Substitutions in a minibinder against a Methanosarcina squalene cyclase domain protein

The target is a squalene cyclase C-terminal domain-containing protein from Methanosarcina.

Target sequence: MLNNLEFDIVKKGFEWLSSRQIQSVKELASTVSAHALWGLPNLYTPLLIRKKEGNCWNSSIRDTARACSALSAEGIIFRAPEKWLLSMKTGSSWNEDVYDTAYSLGALADMEVSDREGCGWLYENYGPDWEQVGTTSLVITALKKQDNLTESRDFEAFVRERAEWILSKRKQDGGWEHISTSNLVIQALLLAGFKKELGASIDWLLGKARESGAWGNKEDDINATALTLSTLGMYEKA

Starting binder: MSEEEIKKKLLKVFKKLEEKAKELGGRAVLGFILLGALEYIEENPNPDEEGLLKKIKEKLKQMKKEVRIKKE

Here is the predicted structure of the unmutated complex.
């Protein structure tokens, strides 16, 4: 639970965002999600909606998944992008790619669409090539969201074990080296039920806030800032 | 009209639009009300209330055809 000084950091982050021109689908989606999680007025929702081109965003599986997840946080589920994402599946996956598949499964779960076959593909293909904290976090998030949607525990043991592995890789300062990676990790660990273990990681993240209110390795990193505000919102609600 | 000018005009009417969204079904509806307002202001340098409401109504009809609303 965040104290008053920590809420001031969050407020500065949103003030910084409001001063930016935010135009890419990725940045708009993360900004929409952040505002939705904090229950804030969301002037970015219409901007994200109008970037839709028929059934998708940028003809991109990942951008469409990001937009669908963000709009779902606002309570909006477009029927055509849902169908488009499903139509882009080949065999049991999206492009036989862990990122396309994990983002799609997460977005489908956010849109209340189950896909157990895709979950099976992630699980069966998980191995040394995907064993980085960022990639593993995306797999955990996808599997946990899909299990939660259908009240299943099919991947509970795998999710718990991999979450514990991620925790074993945490640096002494509480983070996982990079701000964007650490945000994905913390979000996955929150979904997996590890809130009690994340106090130091939230402190690390709050300590990375710049004086401007932004987060990131560069002065103008909209995505890192919006992603951090989303993570903090998820922590507060968990 | 620049994005900054449009944003300022939208913010000036935002509270009224938020109140209208509350009457019509809450947060998801607000997103579409704001979309209609944004489009109308971009298309009409001298917007009036009647035209704004007509555009918003068009967007809400489009929303009902294209979207299902996620329950909270």
């Amino acid at each position: 639970m965040l104290n008053n000084l920590e809420f001031d950091i969050v407020k500065k982050g949103f003030e910084w965002l409001s001063s930016r021109q935010i135009q890419s689908v990725k940045e708009l989606a993360s900004t929409v999600s952040a505002h939705a999680l904090w229950g804030l007025p969301n002037l970015y929702t219409p901007l994200l909606i109008r970037k839709k081109e028929g059934n998708c965003w940028n003809s991109s599986i990942r951008d469409t998944a990001r937009a669908c997840s963000a709009l779902s946080a606002e309570g909006i589920i477009f029927r055509a992008p849902e169908k488009w994402l499903l139509s882009m599946k080949t065999g049991s996956s999206w492009n036989e790619d862990v990122y396309d598949t994990a983002y799609s499964l997460g977005a489908l779960a956010d849109m209340e669409v189950s896909d157990r076959e895709g979950c099976g593909w992630l699980y069966e293909n998980y191995g040394p090539d995907w064993e980085q904290v960022g990639t593993t976090s995306l797999v955990i998030t996808a599997l946990k969201k899909q299990d939660n949607l259908t009240e299943s525990r099919d991947f509970e043991a795998f999710v718990r074990e991999r979450a514990e592995w991620i925790l074993s890789k945490r640096k002494q300062d509480g983070g996982w080296e990079h701000i964007s990676t650490s945000n994905l990790v913390i979000q996955a660990l929150l979904l997996a039920g590890f809130k009690k273990e994340l106090g130091a990681s939230i402190d690390w993240l709050l300590g990375k806030a710049r004086e401007s209110g932004a987060w990131g390795n560069k002065e103008d990193d909209i995505n890192a800032t919006a992603l951090t505000l989303s993570t903090l919102g998820m922590y507060e609600k968990a | 009209m620049s994005e900054e000018e449009i944003k300022k005009k939208l913010l000036k009417v935002f509270k009224k639009l938020e109140e209208k969204a509350k009457e019509l079904g809450g947060r998801a509806v607000l997103g579409f009300i704001l979309l209609g307002a944004l489009e109308y202001i971009e298309e009409n340098p001298n917007p009036d209330e009647e035209g704004l409401l007509k555009k918003i109504k068009e967007k809400l009809k489009q929303m009902k055809k294209e979207v299902r609303i996620k329950k909270e």

All structures and outcomes here are computed, and none reflects a measured affinity.

1. The first mutant changes binder arginine 27 to asparagine and phenylalanine 32 to histidine. The predicted verdict is a loss. Arg27 forms a salt bridge with the target's Glu74 and hydrogen-bonds to its Leu40 backbone, whereas the shorter, neutral asparagine merely rests against Glu74. Phe32 covers the target's hydrophobic Ile49, Ile76 and Phe78, but the more polar histidine reaches only Phe78. Either loss could be responsible, and the starting binder remains the working design.

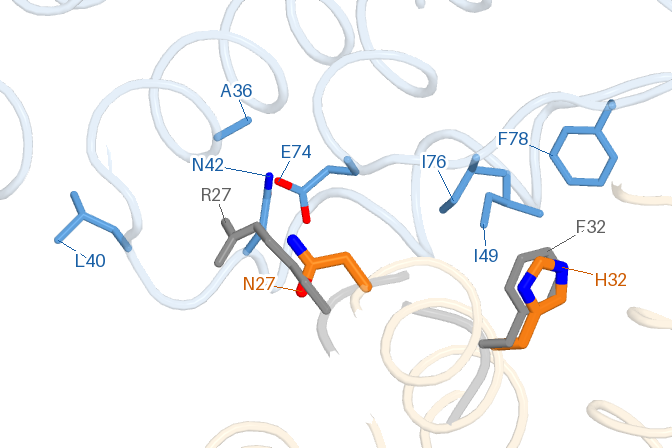
Arginine 27 to asparagine and phenylalanine 32 to histidine near target Glu74, Ile49 and Phe78, with old side chains gray, new ones orange and target residues blue. Only one of the repeated predictions is pictured each time, with dashes for its possible hydrogen bonds; the text counts only contacts that most of the models share.

2. Changing glutamate 42 to alanine and glutamate 66 to lysine gives a large predicted regression from the working design. No reliable complex emerges, so only the old contacts can be read. Glu42 pairs with the target's Arg50, which alanine cannot do. Glu66 lies against the target's Phe78 and shares a backbone hydrogen bond with its Arg79, where a lysine might meet charge repulsion.

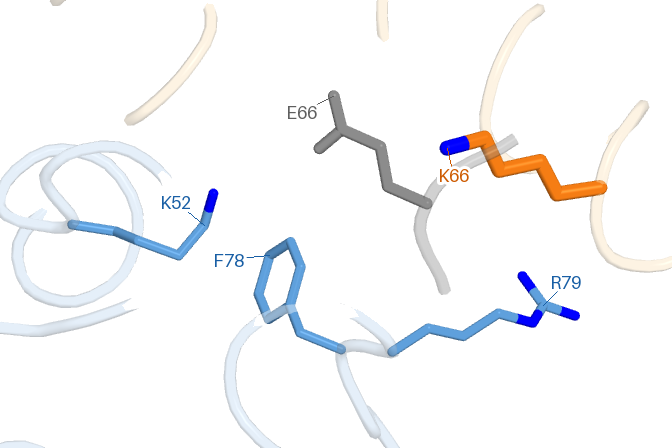
Glutamate 66 to lysine, overlaid on the earlier pose beside target Lys52, Phe78 and Arg79.

3. For glutamate 3 to aspartate with glutamate 66 to proline, predicted affinity is severely compromised. Again the binder cannot be placed with confidence. Aspartate shortens a side chain that hydrogen-bonds to the target's Gln21. Proline seems the more disruptive change, since it lacks an amide hydrogen and constrains the backbone where the binder meets the target's Arg79.

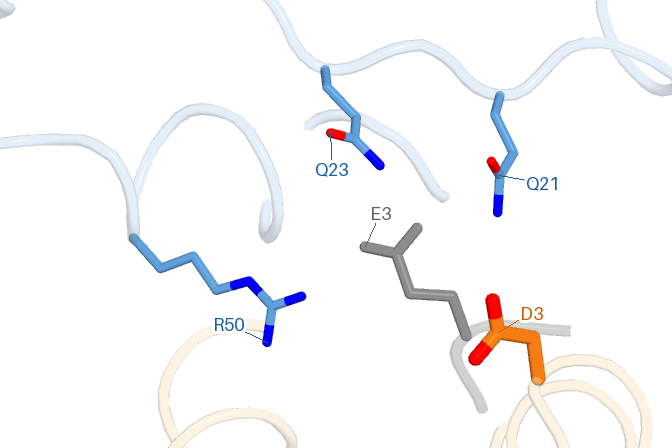
Glutamate 3 to aspartate, overlaid on the earlier pose near target Gln21 and Gln23.

4. Substituting glutamate 66 to glycine and arginine 68 to histidine weakens modelled binding. Both positions keep their backbone hydrogen bonds, but glycine gives up the contact with the target's Phe78. Histidine loses arginine's salt bridges to the target's Glu82 and Glu112 and its hydrogen bond to the Met111 backbone. This acidic patch probably favors a long, positive side chain, although glycine's flexibility may also contribute.

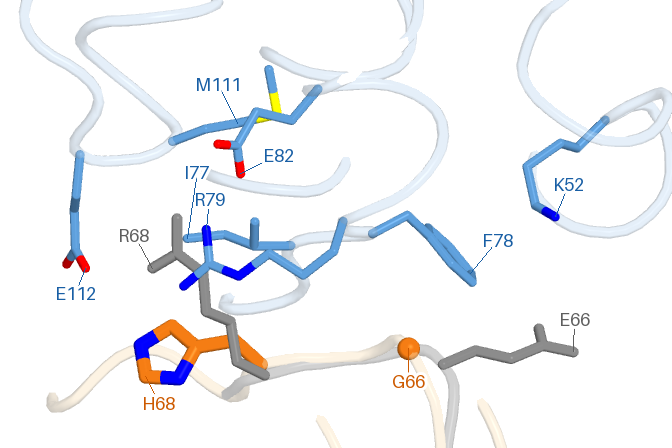
Arginine 68 to histidine and glutamate 66 to glycine near target Phe78, Glu82 and Glu112.

5. With phenylalanine 14 to valine and lysine 70 to glutamine, the predicted interaction is essentially unaffected. Valine keeps the target's Pro41 but no longer reaches its Leu43. Glutamine stays against the target's Ile77 while losing hydrogen bonds to the Gly75 and Asp110 backbones and contact with Glu112. These contacts appear dispensable, but the working design stands.

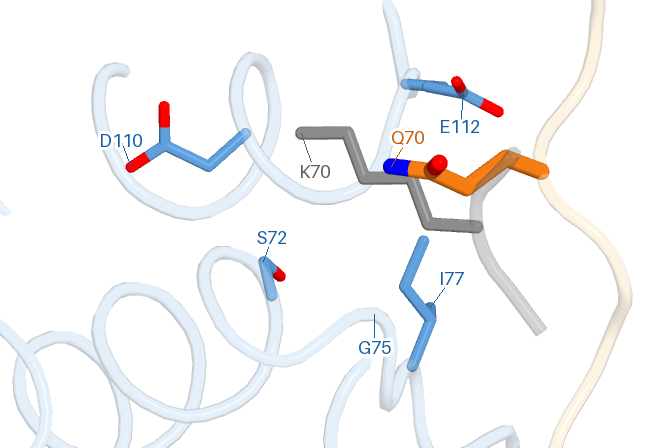
Lysine 70 to glutamine near target Gly75, Ile77, Asp110 and Glu112.

6. Computationally, the mutant carrying leucine 34 to glutamine and lysine 61 to serine binds comparably to the working design. Leu34 touches the target's Leu43 and Pro46, and glutamine retains only Pro46, while position 61 has no stable target contact in either form. The binder's first helix also sheds several contacts, which suggests some slack along this edge. Neither substitution is kept.

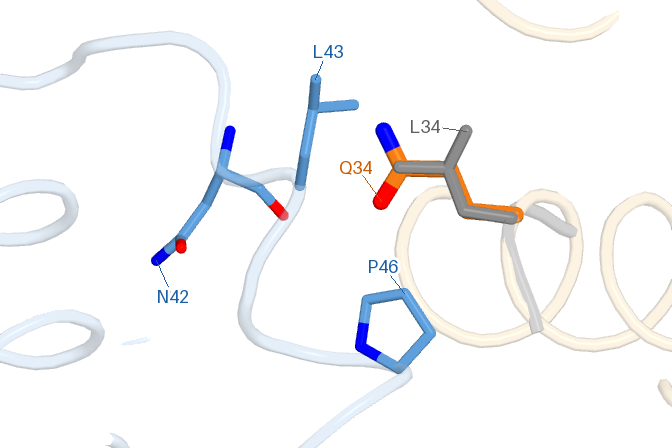
Leucine 34 to glutamine beside target Leu43 and Pro46.

7. For alanine 28 to proline with glycine 31 to alanine, the computed verdict is a gain. Proline keeps alanine's contact with the target's Gly75. Gly31 only grazes the target's Thr45 and Pro46, whereas the new methyl group settles against Thr45. Alanine may fill a small gap and steady the second helix, and proline may stiffen the start of that helix, but their contributions cannot be separated. This mutant becomes the working design.

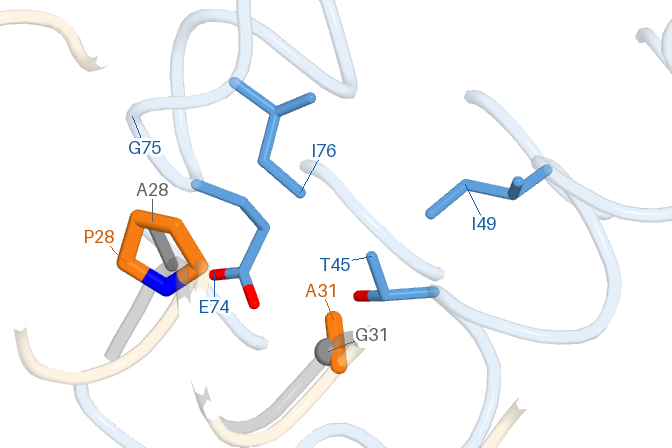
Alanine 28 to proline and glycine 31 to alanine near target Thr45, Gly75 and Ile76.

8. Glutamate 18 to lysine with proline 28 to valine is a predicted regression. Lysine loses glutamate's faint contact with the target's Pro41. Valine keeps the target's Gly75 and adds its Ile76, so the contacts do not readily explain the decline. Losing proline's rigidity is one possibility and the charge reversal another.

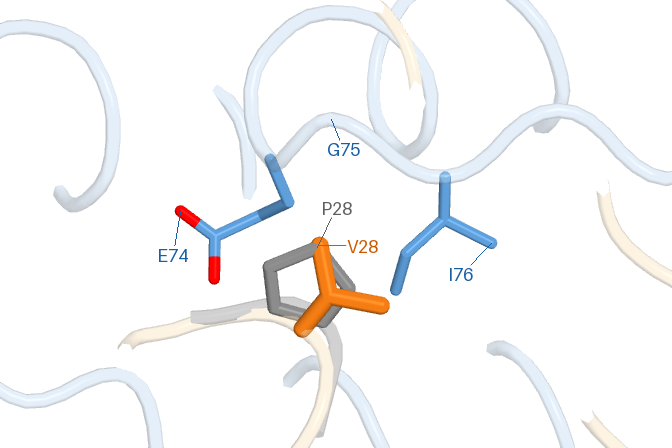
Proline 28 to valine near target Gly75 and Ile76.

9. Predicted affinity with phenylalanine 32 to aspartate and glutamate 42 to glutamine is badly compromised. The mutant has no dependable bound arrangement. Aspartate would bring a charge to the target's Ile49, Ile76 and Phe78, where shedding its water is costly, and glutamine removes the charge that pairs with the target's Arg50. Each position has now figured in two setbacks, though never alone.

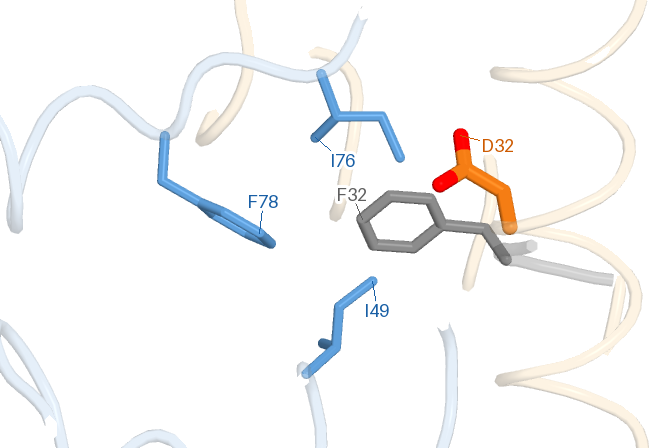
Phenylalanine 32 to aspartate beside target Ile49, Ile76 and Phe78.

10. The effect of proline 28 to lysine and glutamate 66 to aspartate is to weaken modelled binding. Lysine touches the target's Gly75 and Ile76, and aspartate preserves glutamate's contacts with its Phe78 and Arg79. Binder Lys70, however, comes away from the target's Gly75. As with valine, replacing Pro28 accompanies a decline, hinting that the ring's shape matters more than added reach.

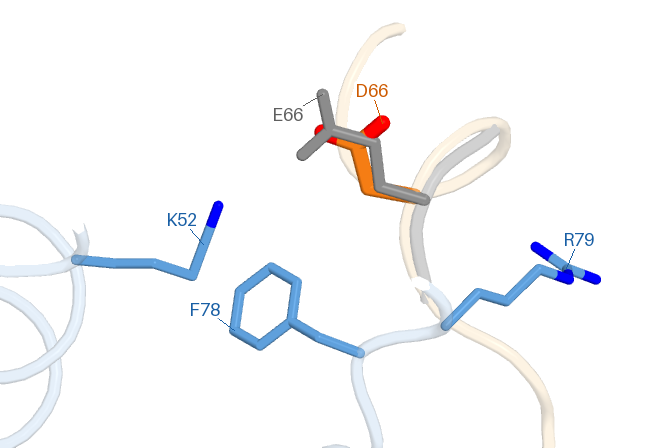
Glutamate 66 to aspartate near target Phe78 and Arg79.

11. With alanine 31 to lysine and leucine 34 to valine, the predicted interaction suffers greatly. Lysine keeps the target's Thr45, adds its Ile76 and even forms a salt bridge with its Glu74. Yet binder Phe14 loses the target's Pro41 and Leu43, and binder Arg27 loses its Gly39. Valine retains only the target's Pro46, as glutamine did without penalty, so crowding by lysine is the likelier cause, although valine also suits helices poorly.

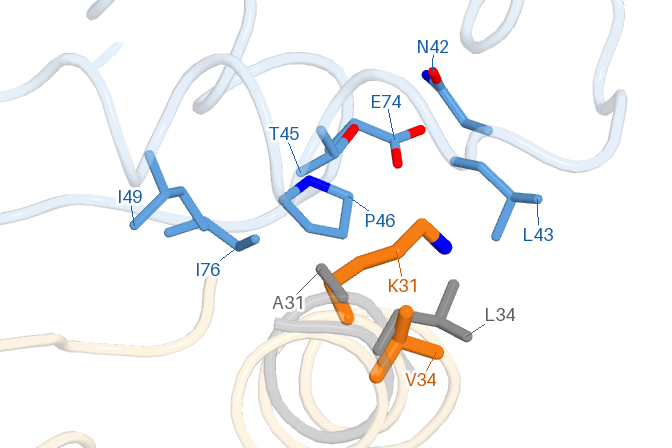
Alanine 31 to lysine and leucine 34 to valine near target Thr45, Pro46 and Glu74.

12. In the computation, the mutant carrying phenylalanine 14 to leucine and leucine 17 to tyrosine compares favorably with the working design. Leu14 covers the target's Pro41 and Leu43 as phenylalanine did, and position 17 still makes no lasting target contact. Elsewhere, binder Glu3 rests on the target's Gln21, Lys7 hydrogen-bonds to the target's Arg20 backbone, and Leu38 reaches the target's Pro46. The benefit may be indirect, through a slight reseating of the helices. Both substitutions enter the working design.

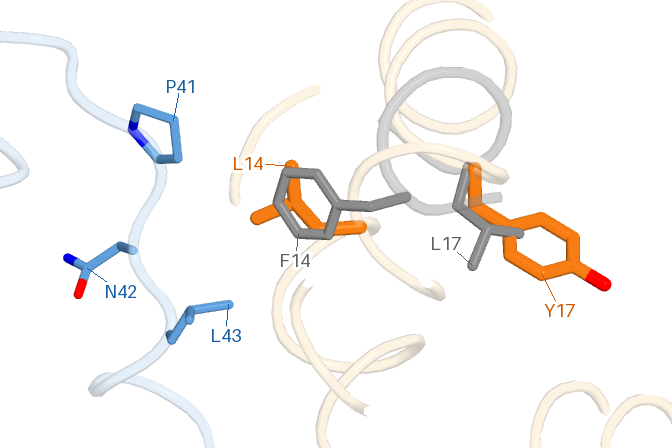
Phenylalanine 14 to leucine and leucine 17 to tyrosine near target Pro41 and Leu43.

13. For leucine 10 to valine with lysine 71 to tyrosine, the predicted verdict is neutral. Position 10 only brushes the target's Leu43 with either side chain, and tyrosine loses lysine's marginal contact with the target's Glu112. Both positions seem peripheral, and the working design is retained.

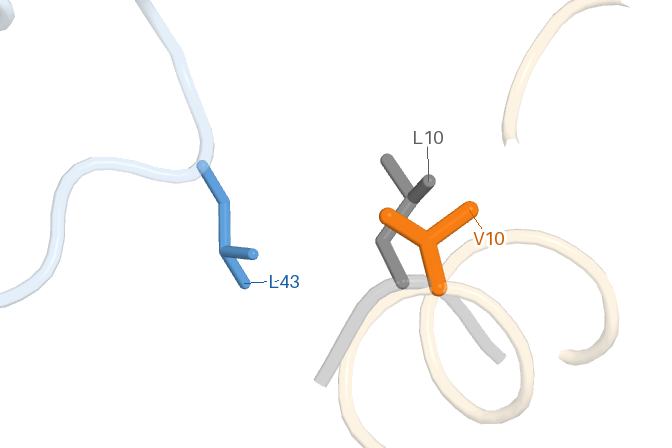
Leucine 10 to valine beside target Leu43.

14. Leucine 38 to glutamate with valine 67 to tryptophan brings a steep predicted regression. Leu38 lies against the target's Pro46, Leu47 and Arg50, and glutamate trades all that packing for a salt bridge with Arg50. Tryptophan keeps valine's contacts with the target's Ile76, Phe78 and Arg79. The ion pair probably cannot repay the lost hydrophobic cover, though the bulky indole may also strain the fit.

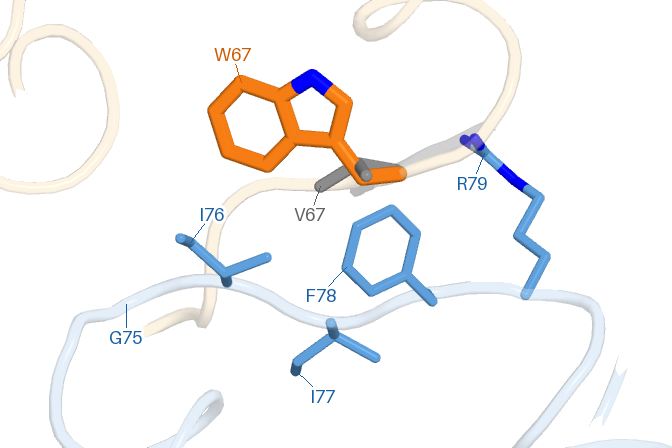
Valine 67 to tryptophan near target Ile76, Phe78 and Arg79.

15. Predicted affinity for glutamate 3 to alanine with glutamate 66 to glutamine is about unaltered. Alanine loses a hydrogen bond to the target's Gln23 and scarcely reaches its Gln21. Glutamine keeps the backbone bond with the target's Arg79 and touches its Phe78. Neither negative charge appears necessary, which points toward proline as the problem in the third mutant. The working design stays.

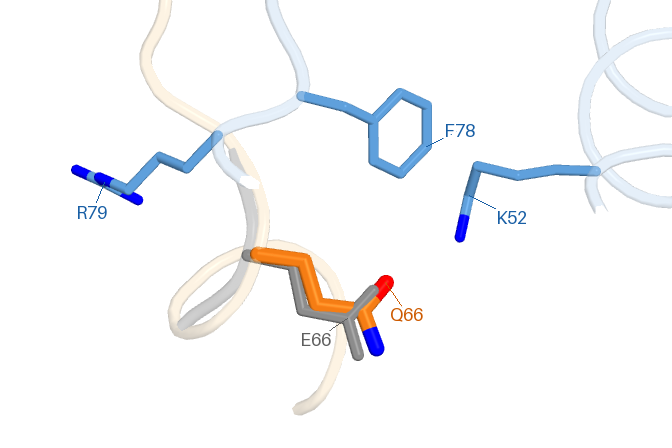
Glutamate 66 to glutamine near target Phe78 and Arg79.

16. Changing leucine 14 to methionine and lysine 70 to arginine leaves modelled binding much as it is. Methionine covers the same target residues, Pro41 and Leu43. Arginine remains against the target's Gly75, Ile77 and Glu112, exchanging hydrogen bonds with the Gly75 and Asp110 backbones for one with the Ser72 backbone. Both sites again appear tolerant, and neither substitution is adopted.

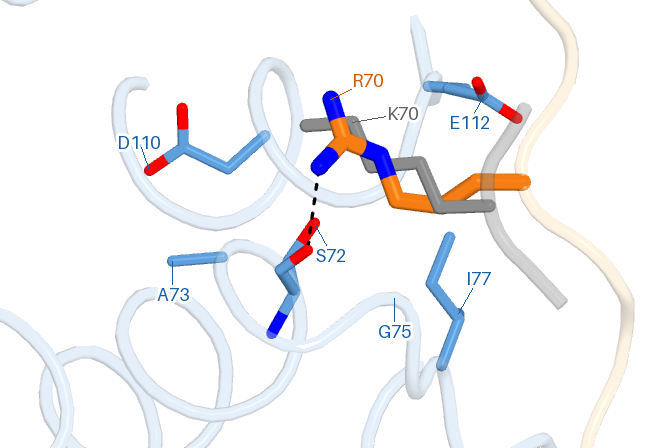
Lysine 70 to arginine near target Ser72, Gly75, Asp110 and Glu112.

The best design overall is the twelfth mutant, which combines phenylalanine 14 to leucine, leucine 17 to tyrosine, alanine 28 to proline and glycine 31 to alanine. It is predicted to bind far better than the starting binder, with a confidently modelled interface.

Final binder: MSEEEIKKKLLKVLKKYEEKAKELGGRPVLAFILLGALEYIEENPNPDEEGLLKKIKEKLKQMKKEVRIKKE

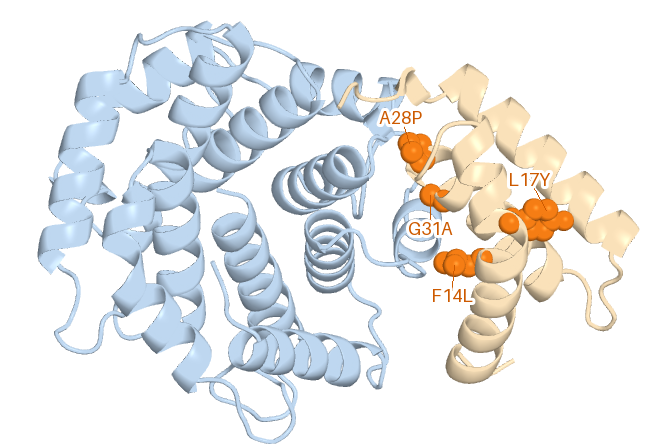
The final complex, with the target pale blue, the binder pale orange and side chains that differ from the start as orange spheres.

Because the substitutions come in pairs, preferences at single positions are inferences. The predictions favor a hydrophobic center, with binder Phe32, Leu35, Leu38 and Val67 covering the target's Pro46, Leu47, Ile49, Ile76 and Phe78. Where the second helix approaches the target's Gly75 and Thr45, they favor compact residues, namely proline at binder position 28 and alanine at 31. Around this center they favor complementary charges: binder Arg27 for the target's Glu74, Glu42 for its Arg50, and Arg68 for its Glu82 and Glu112. Binder residues 65 to 68 also supply backbone hydrogen bonds to the target's Ile77 and Arg79.

Leucine or methionine at binder position 14 suits the target's Pro41 and Leu43, in a design that also carries Tyr17, while positions 3, 10, 34, 61, 70 and 71 tolerate some change. The predictions argue against polar or charged residues at 32 and 38, a long side chain at 31, proline or lysine at 66, possibly extra bulk at 67, and removal of the three flanking charges. A new salt bridge does not appear to be worth disturbing the hydrophobic fit.